# Fitting a minibinder to the helical face of TcaA

The surface covered here belongs to TcaA, a membrane protein of Staphylococcus aureus associated with teicoplanin resistance. It is a mostly helical patch bordered by a loop, and a 65-residue minibinder lies against it with its first and third helices.

Target sequence: MKNKLIEFFAGYSLANNAAFNQSDFDFVSSYIKKGSSFYDDVKKRVSKGSLMMISSPQIIDAEKHGDKITATVRLINENGKQVDKEYELEQGSQDRLQLIKTSEK

Starting binder: MKKIERKMIKMNFDQLKIILRRNGISDDIIDKIEDLVFSTAENSKNSLKSAQKFMMKILKIVLSQ

All structures and outcomes come from computer prediction, so real binding may differ. Each round alters the template, the best binder so far, and is judged against it. Three-letter residue names refer to the target unless marked as the binder's.

## Around Leu14 and Ala18

Round 1. What happens with four changes at once: glutamine 15 to phenylalanine, arginine 22 to glutamine, glutamine 52 to serine and methionine 56 to tryptophan? In order, the originals touch Ala10 and Pro57; Asn3 and Glu7; Ala18 and Asn21; and Leu14, Ala15, Ala18 and Phe27.

Result: Predicted affinity falls sharply. The binder cannot be placed reliably, and no single change can be blamed.

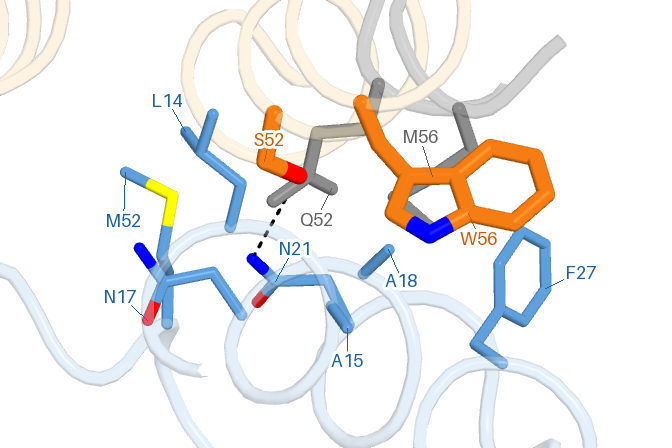
Methionine 56 to tryptophan and glutamine 52 to serine near Leu14, Ala18 and Phe27, with old side chains gray, new ones orange and target residues blue. Each close-up shows one of several predicted models, with close polar atoms joined by dashes; the text counts only contacts that most of the models share.

Round 2. How does asparagine 12 to phenylalanine fare? This first-helix asparagine lies against Leu14 and Met53 and hydrogen-bonds to Asn17.

Result: Predicted affinity falls steeply. The ring touches Asn17 and Met53 but cannot make the hydrogen bond, and the binder's Gln52 leaves Ala18. In these surroundings, the new packing apparently fails to cover the losses.

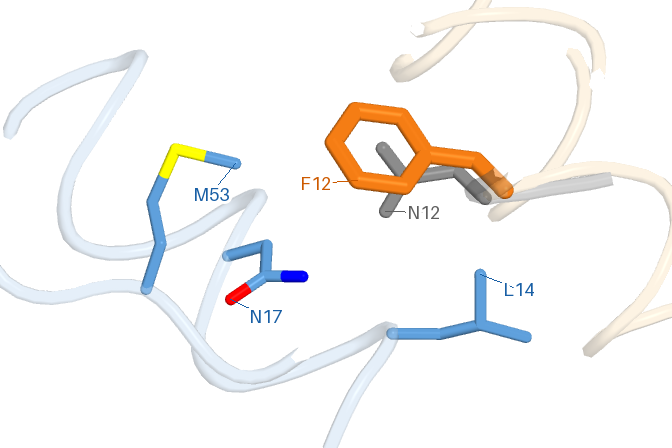
Asparagine 12 to phenylalanine, with Leu14, Asn17 and Met53.

Round 3. What about methionine 56 to alanine? From the third helix, the methionine reaches Leu14, Ala15, Ala18 and Phe27.

Result: The fall in predicted affinity is large, and no dependable binding arrangement emerges. A lone methyl group probably leaves this hydrophobic hollow empty.

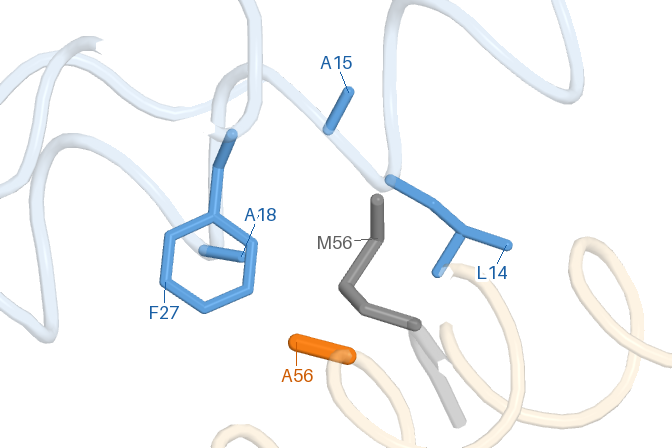
Methionine 56 to alanine beside Leu14, Ala15, Ala18 and Phe27.

Round 4. And methionine 56 to threonine, in the same hollow?

Result: Again predicted affinity falls far, with the binder's placement uncertain. Short, branched and partly polar, threonine likely lacks methionine's greasy reach.

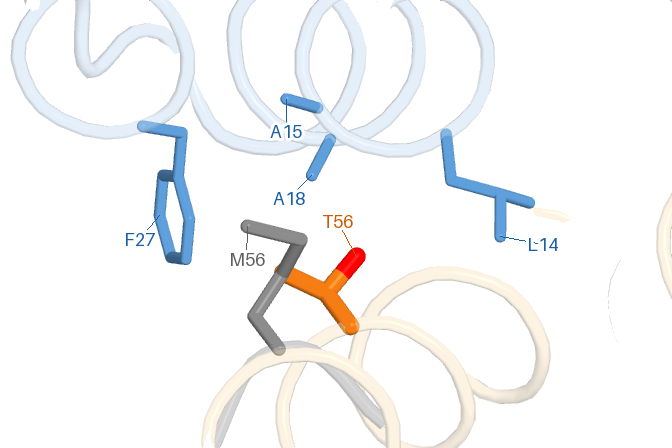
Methionine 56 to threonine beside Leu14, Ala15, Ala18 and Phe27.

Round 5. Next door, what does methionine 55 to tyrosine do? The methionine only grazes Leu14.

Result: Predicted affinity falls heavily. Tyrosine rests on Leu14, but despite some gains elsewhere, the binder's Met8 leaves Met53 and its Asn12 loses the bond to Asn17. The ring may nudge the first helix out of position.

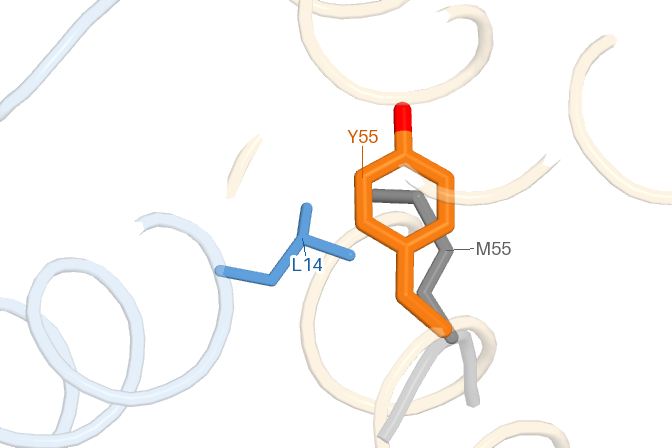
Methionine 55 to tyrosine next to Leu14.

## Glu7, Gln22 and the loop

Round 6. What follows from asparagine 23 to arginine? This first-helix asparagine hardly reaches Glu7.

Result: Predicted affinity rises, and this becomes the template. Arginine forms a salt bridge with Glu7, plausibly because it has both the length and the positive charge. The binder's Met55 also settles against Leu14.

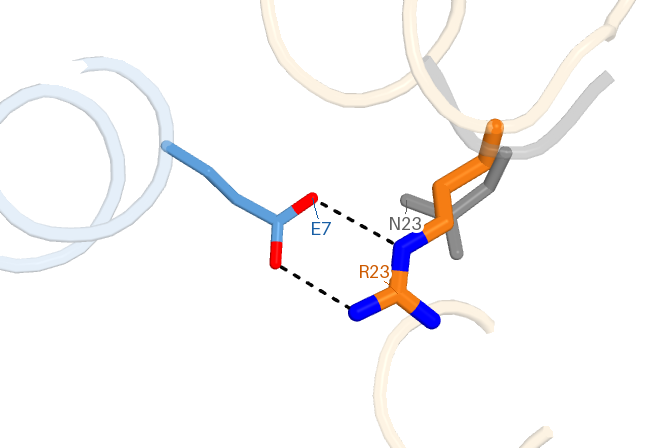
Asparagine 23 to arginine opposite Glu7.

Round 7. How about lysine 53 to phenylalanine, where the third-helix lysine leans on Gln22?

Result: Predicted affinity falls. The ring meets Phe27 instead, and the binder's Met8 loses Met53. An aromatic contact seems a poor trade for a polar side chain beside Gln22.

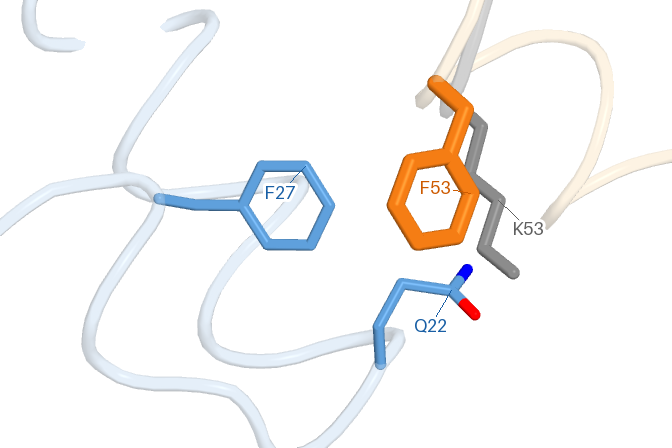
Lysine 53 to phenylalanine, with Gln22 and Phe27.

Round 8. Where does glutamine 15 to arginine lead? In this template, the glutamine sits against Ser13.

Result: It leads to a fall in predicted affinity. Arginine touches Pro57 and hydrogen-bonds to the Ile54 backbone, while the binder's Lys49 loses its backbone bond to Gln22. A charge may be awkward in this largely nonpolar corner.

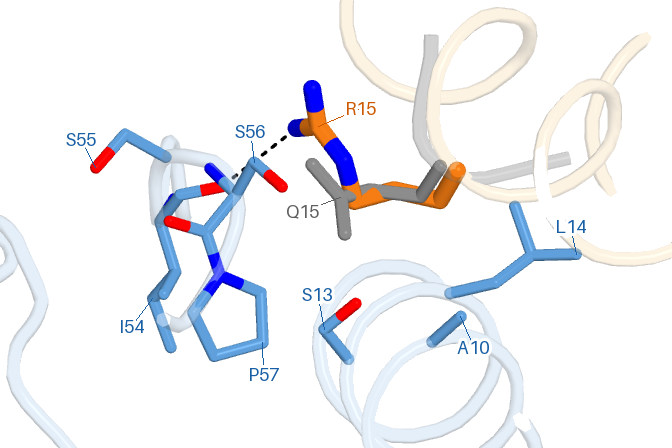
Glutamine 15 to arginine near Ser13, Ile54 and Pro57.

Round 9. Does lysine 49 to arginine matter? The lysine touches Gln22 and hydrogen-bonds to it through the binder's backbone.

Result: Predicted affinity holds about steady, so lysine stays. Arginine also touches and bonds to Gln22, suggesting that either long, basic residue serves.

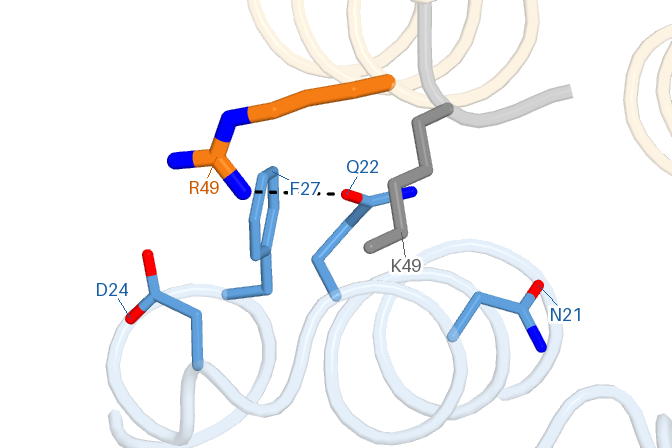
Lysine 49 to arginine near Asn21 and Gln22.

Round 10. What of lysine 53 to asparagine, again at the contact with Gln22?

Result: Predicted affinity rises, and the template takes the change. Asparagine hydrogen-bonds to Gln22 and the binder's Gln52 bonds to Asn21, though its Lys49 gives up the backbone bond. Amides both donate and accept hydrogen bonds, which probably suits this polar edge.

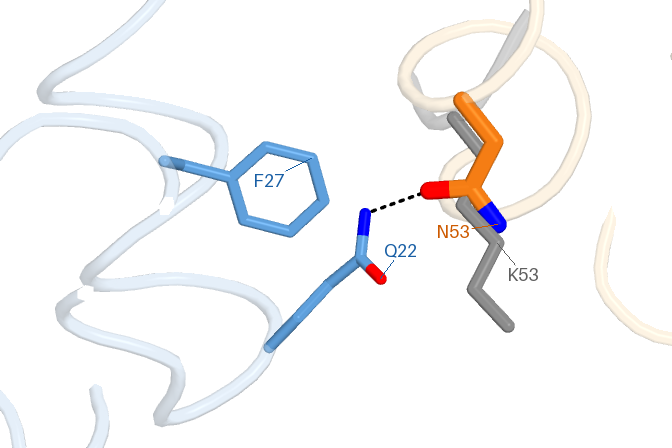
Lysine 53 to asparagine, with Gln22 and Phe27.

Round 11. What comes of glutamine 52 to leucine? The glutamine touches Ala18 and Asn21 and hydrogen-bonds to Asn21 and Gln22.

Result: Predicted affinity barely moves, and glutamine remains. Leucine keeps the packing without the bonds, while the binder's Met56 gains contact with Ala18. Nonpolar contact may offset the loss.

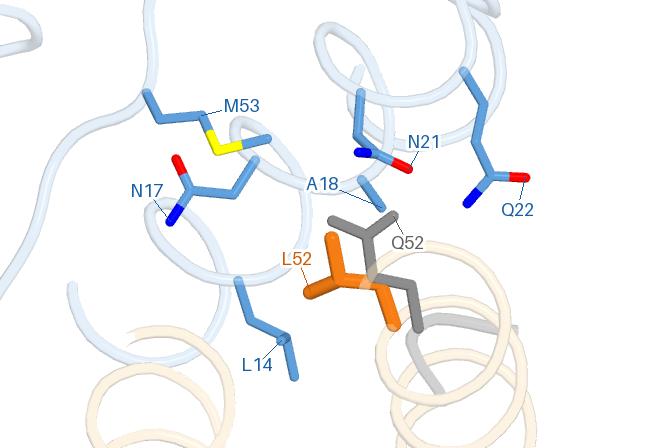
Glutamine 52 to leucine near Ala18, Asn21 and Gln22.

## Along the binder's first helix

Round 12. What is the effect of isoleucine 19 to valine, at a position resting on Glu7 and Ala10?

Result: Predicted affinity is essentially unchanged, as is the template. Valine keeps only Glu7, but the binder's Met11 gains Met53 and its Leu59 gains Gly11, perhaps compensating.

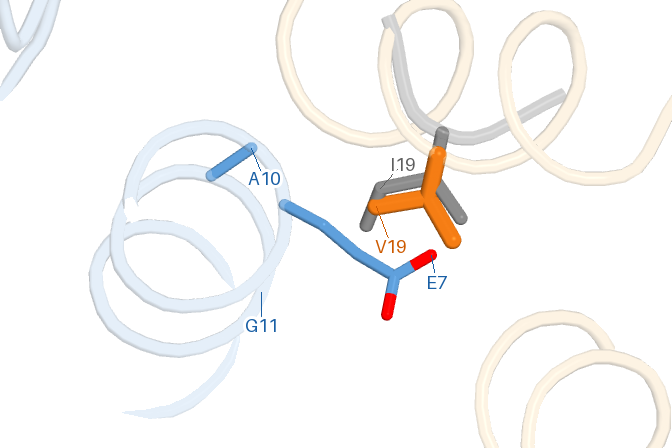
Isoleucine 19 to valine near Glu7, Ala10 and Gly11.

Round 13. How do methionine 11 to valine, asparagine 12 to phenylalanine, glutamine 15 to leucine and arginine 22 to valine fare together? The methionine brushes Met53 and Ser55, and the asparagine touches Leu14 and bonds to Asn17. The glutamine now meets Ala10 and Pro57, while the arginine touches Ile6 and bonds to Asn3.

Result: Predicted affinity rises, and all four enter the template. The binder's Val11 meets Met53, its Phe12 meets Asn17 and Met53, and its Leu15 nestles among Ser13, Leu14, Ser55 and Pro57. Its Val22 makes little contact. A continuous hydrophobic face may explain the gain, though no change earns individual credit. The same phenylalanine was costly in round 2, so its value seems to depend on context.

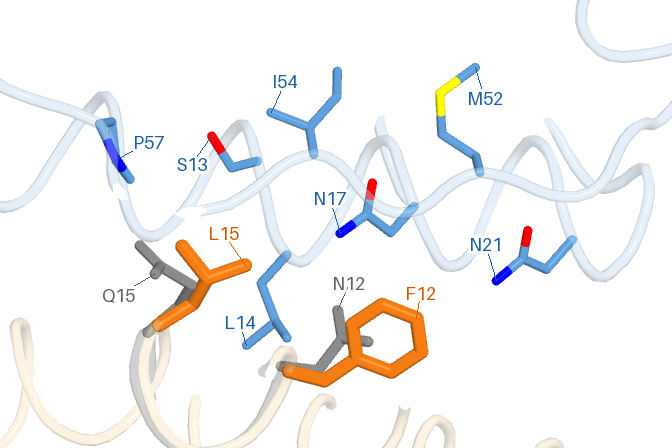
Glutamine 15 to leucine and asparagine 12 to phenylalanine near Ser13, Leu14, Asn17 and Pro57.

Round 14. What does phenylalanine 12 to tyrosine do to the ring lying on Asn17 and Met53?

Result: Predicted affinity stays level, and phenylalanine is kept. Tyrosine retains both contacts and hydrogen-bonds to Asn21 and the Met52 backbone. These bonds may merely repay the cost of taking its hydroxyl out of water.

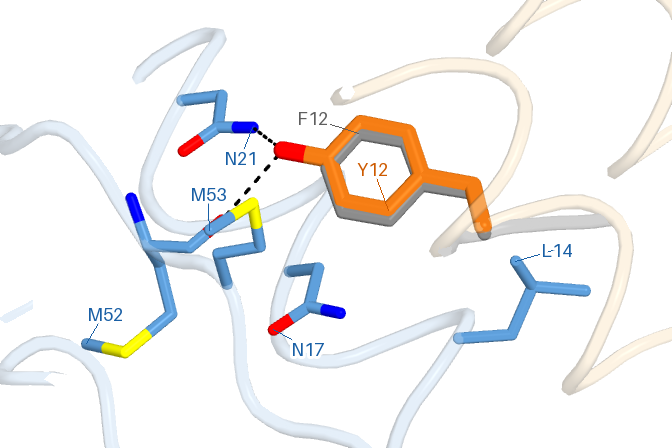
Phenylalanine 12 to tyrosine near Asn17, Asn21, Met52 and Met53.

Round 15. And leucine 15 to alanine, where leucine touches Ser13, Leu14, Ser55 and Pro57?

Result: Predicted affinity falls. Alanine only skims Ala10 and Ser13, and the binder's Met8 loses Leu51 and Met53. Leucine's bulk likely helps seat this helix against the loop.

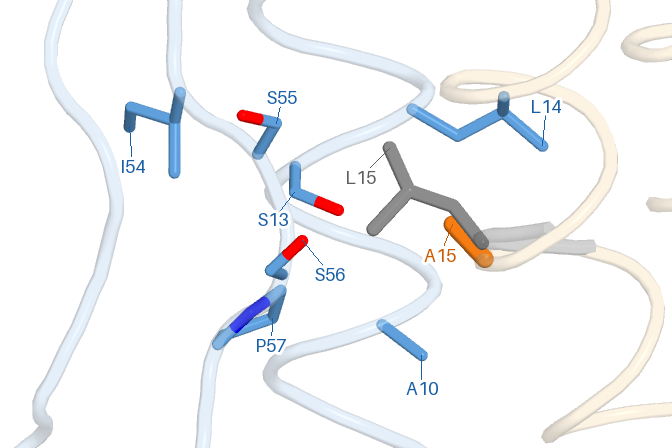
Leucine 15 to alanine near Ala10, Ser13, Leu14 and Pro57.

## The margins of the interface

Round 16. What about combining methionine 8 to glutamate, isoleucine 19 to valine, arginine 21 to glutamine and lysine 32 to glutamate? The methionine touches Leu51 and Met53, and the isoleucine Glu7 and Ala10. The other two, in the first and second helices, have no lasting target contact.

Result: Predicted affinity is much the same, so none is adopted. The binder's Glu8 keeps Met53, its Val19 keeps Ala10, and positions 21 and 32 stay clear. Its Leu59 gains Gly11 and Leu14, possibly balancing the losses.

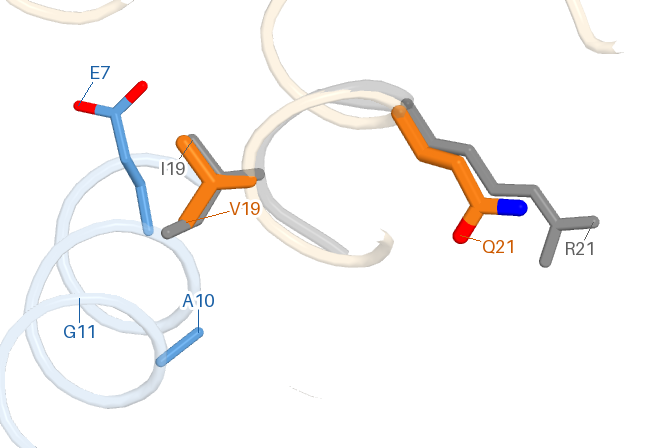
Isoleucine 19 to valine and arginine 21 to glutamine, with Glu7, Ala10 and Gly11.

Round 17. How does the third helix respond to lysine 49 to leucine, glutamine 52 to methionine, leucine 59 to phenylalanine and leucine 63 to arginine? The lysine touches Gln22, and the glutamine touches Ala18 and bonds to Gln22. Leucine 59 brushes Gly11, Leu14 and Tyr31, and leucine 63 rests on Glu7.

Result: Predicted affinity falls a long way. The binder's Leu49 and Met52 touch Gln22 without bonding, its Phe59 presses on Gly11, Leu14 and Tyr31, and its Arg63 leaves Glu7. Its Leu15, Ile19 and Met56 each lose a contact, suggesting a shifted fit that cannot be traced to one change.

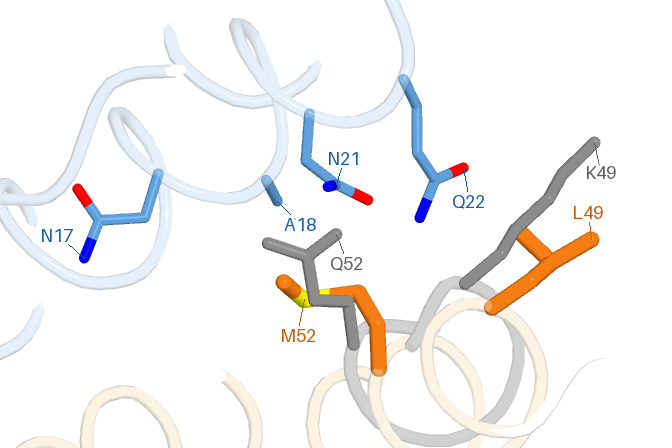
Glutamine 52 to methionine and lysine 49 to leucine near Ala18, Asn21 and Gln22.

## What TcaA wants from a binder

The best design comes from round 13 and carries the changes of rounds 6 and 10. Its predicted affinity is far above the starting binder's, and its interface is modelled with confidence.

Final binder: MKKIERKMIKVFFDLLKIILRVRGISDDIIDKIEDLVFSTAENSKNSLKSAQNFMMKILKIVLSQ

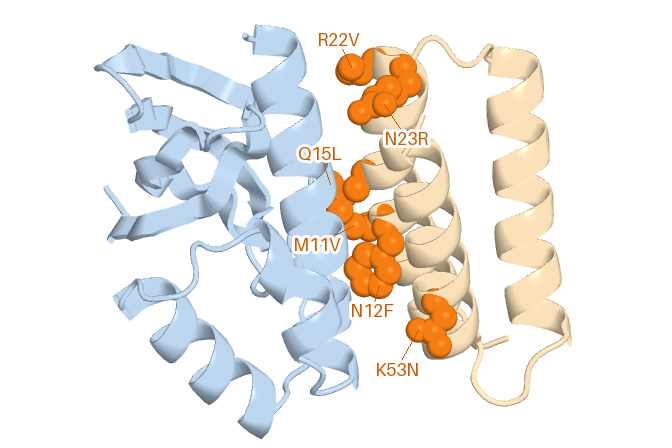
The final complex, with the target pale blue, the binder pale orange and side chains that differ from the start as orange spheres.

The predictions favor a hydrophobic center with polar partners at either end. Binder position 56 calls for a long nonpolar side chain such as methionine against Leu14, Ala15, Ala18 and Phe27. Position 15 suits leucine beside Leu14 and Pro57, and with valine at 11 and 22 as well, position 12 accepts phenylalanine or tyrosine. At the ends, the preferences are arginine at 23 for Glu7 and asparagine at 53 for Gln22. Binder positions 19, 49 and 52 each tolerate a similarly sized replacement.

The predictions disfavor short side chains at binder position 56, alanine or arginine at 15, phenylalanine at 53, tyrosine at 55, and phenylalanine at 12 introduced alone. A new contact is worth judging by what it displaces elsewhere along the two helices.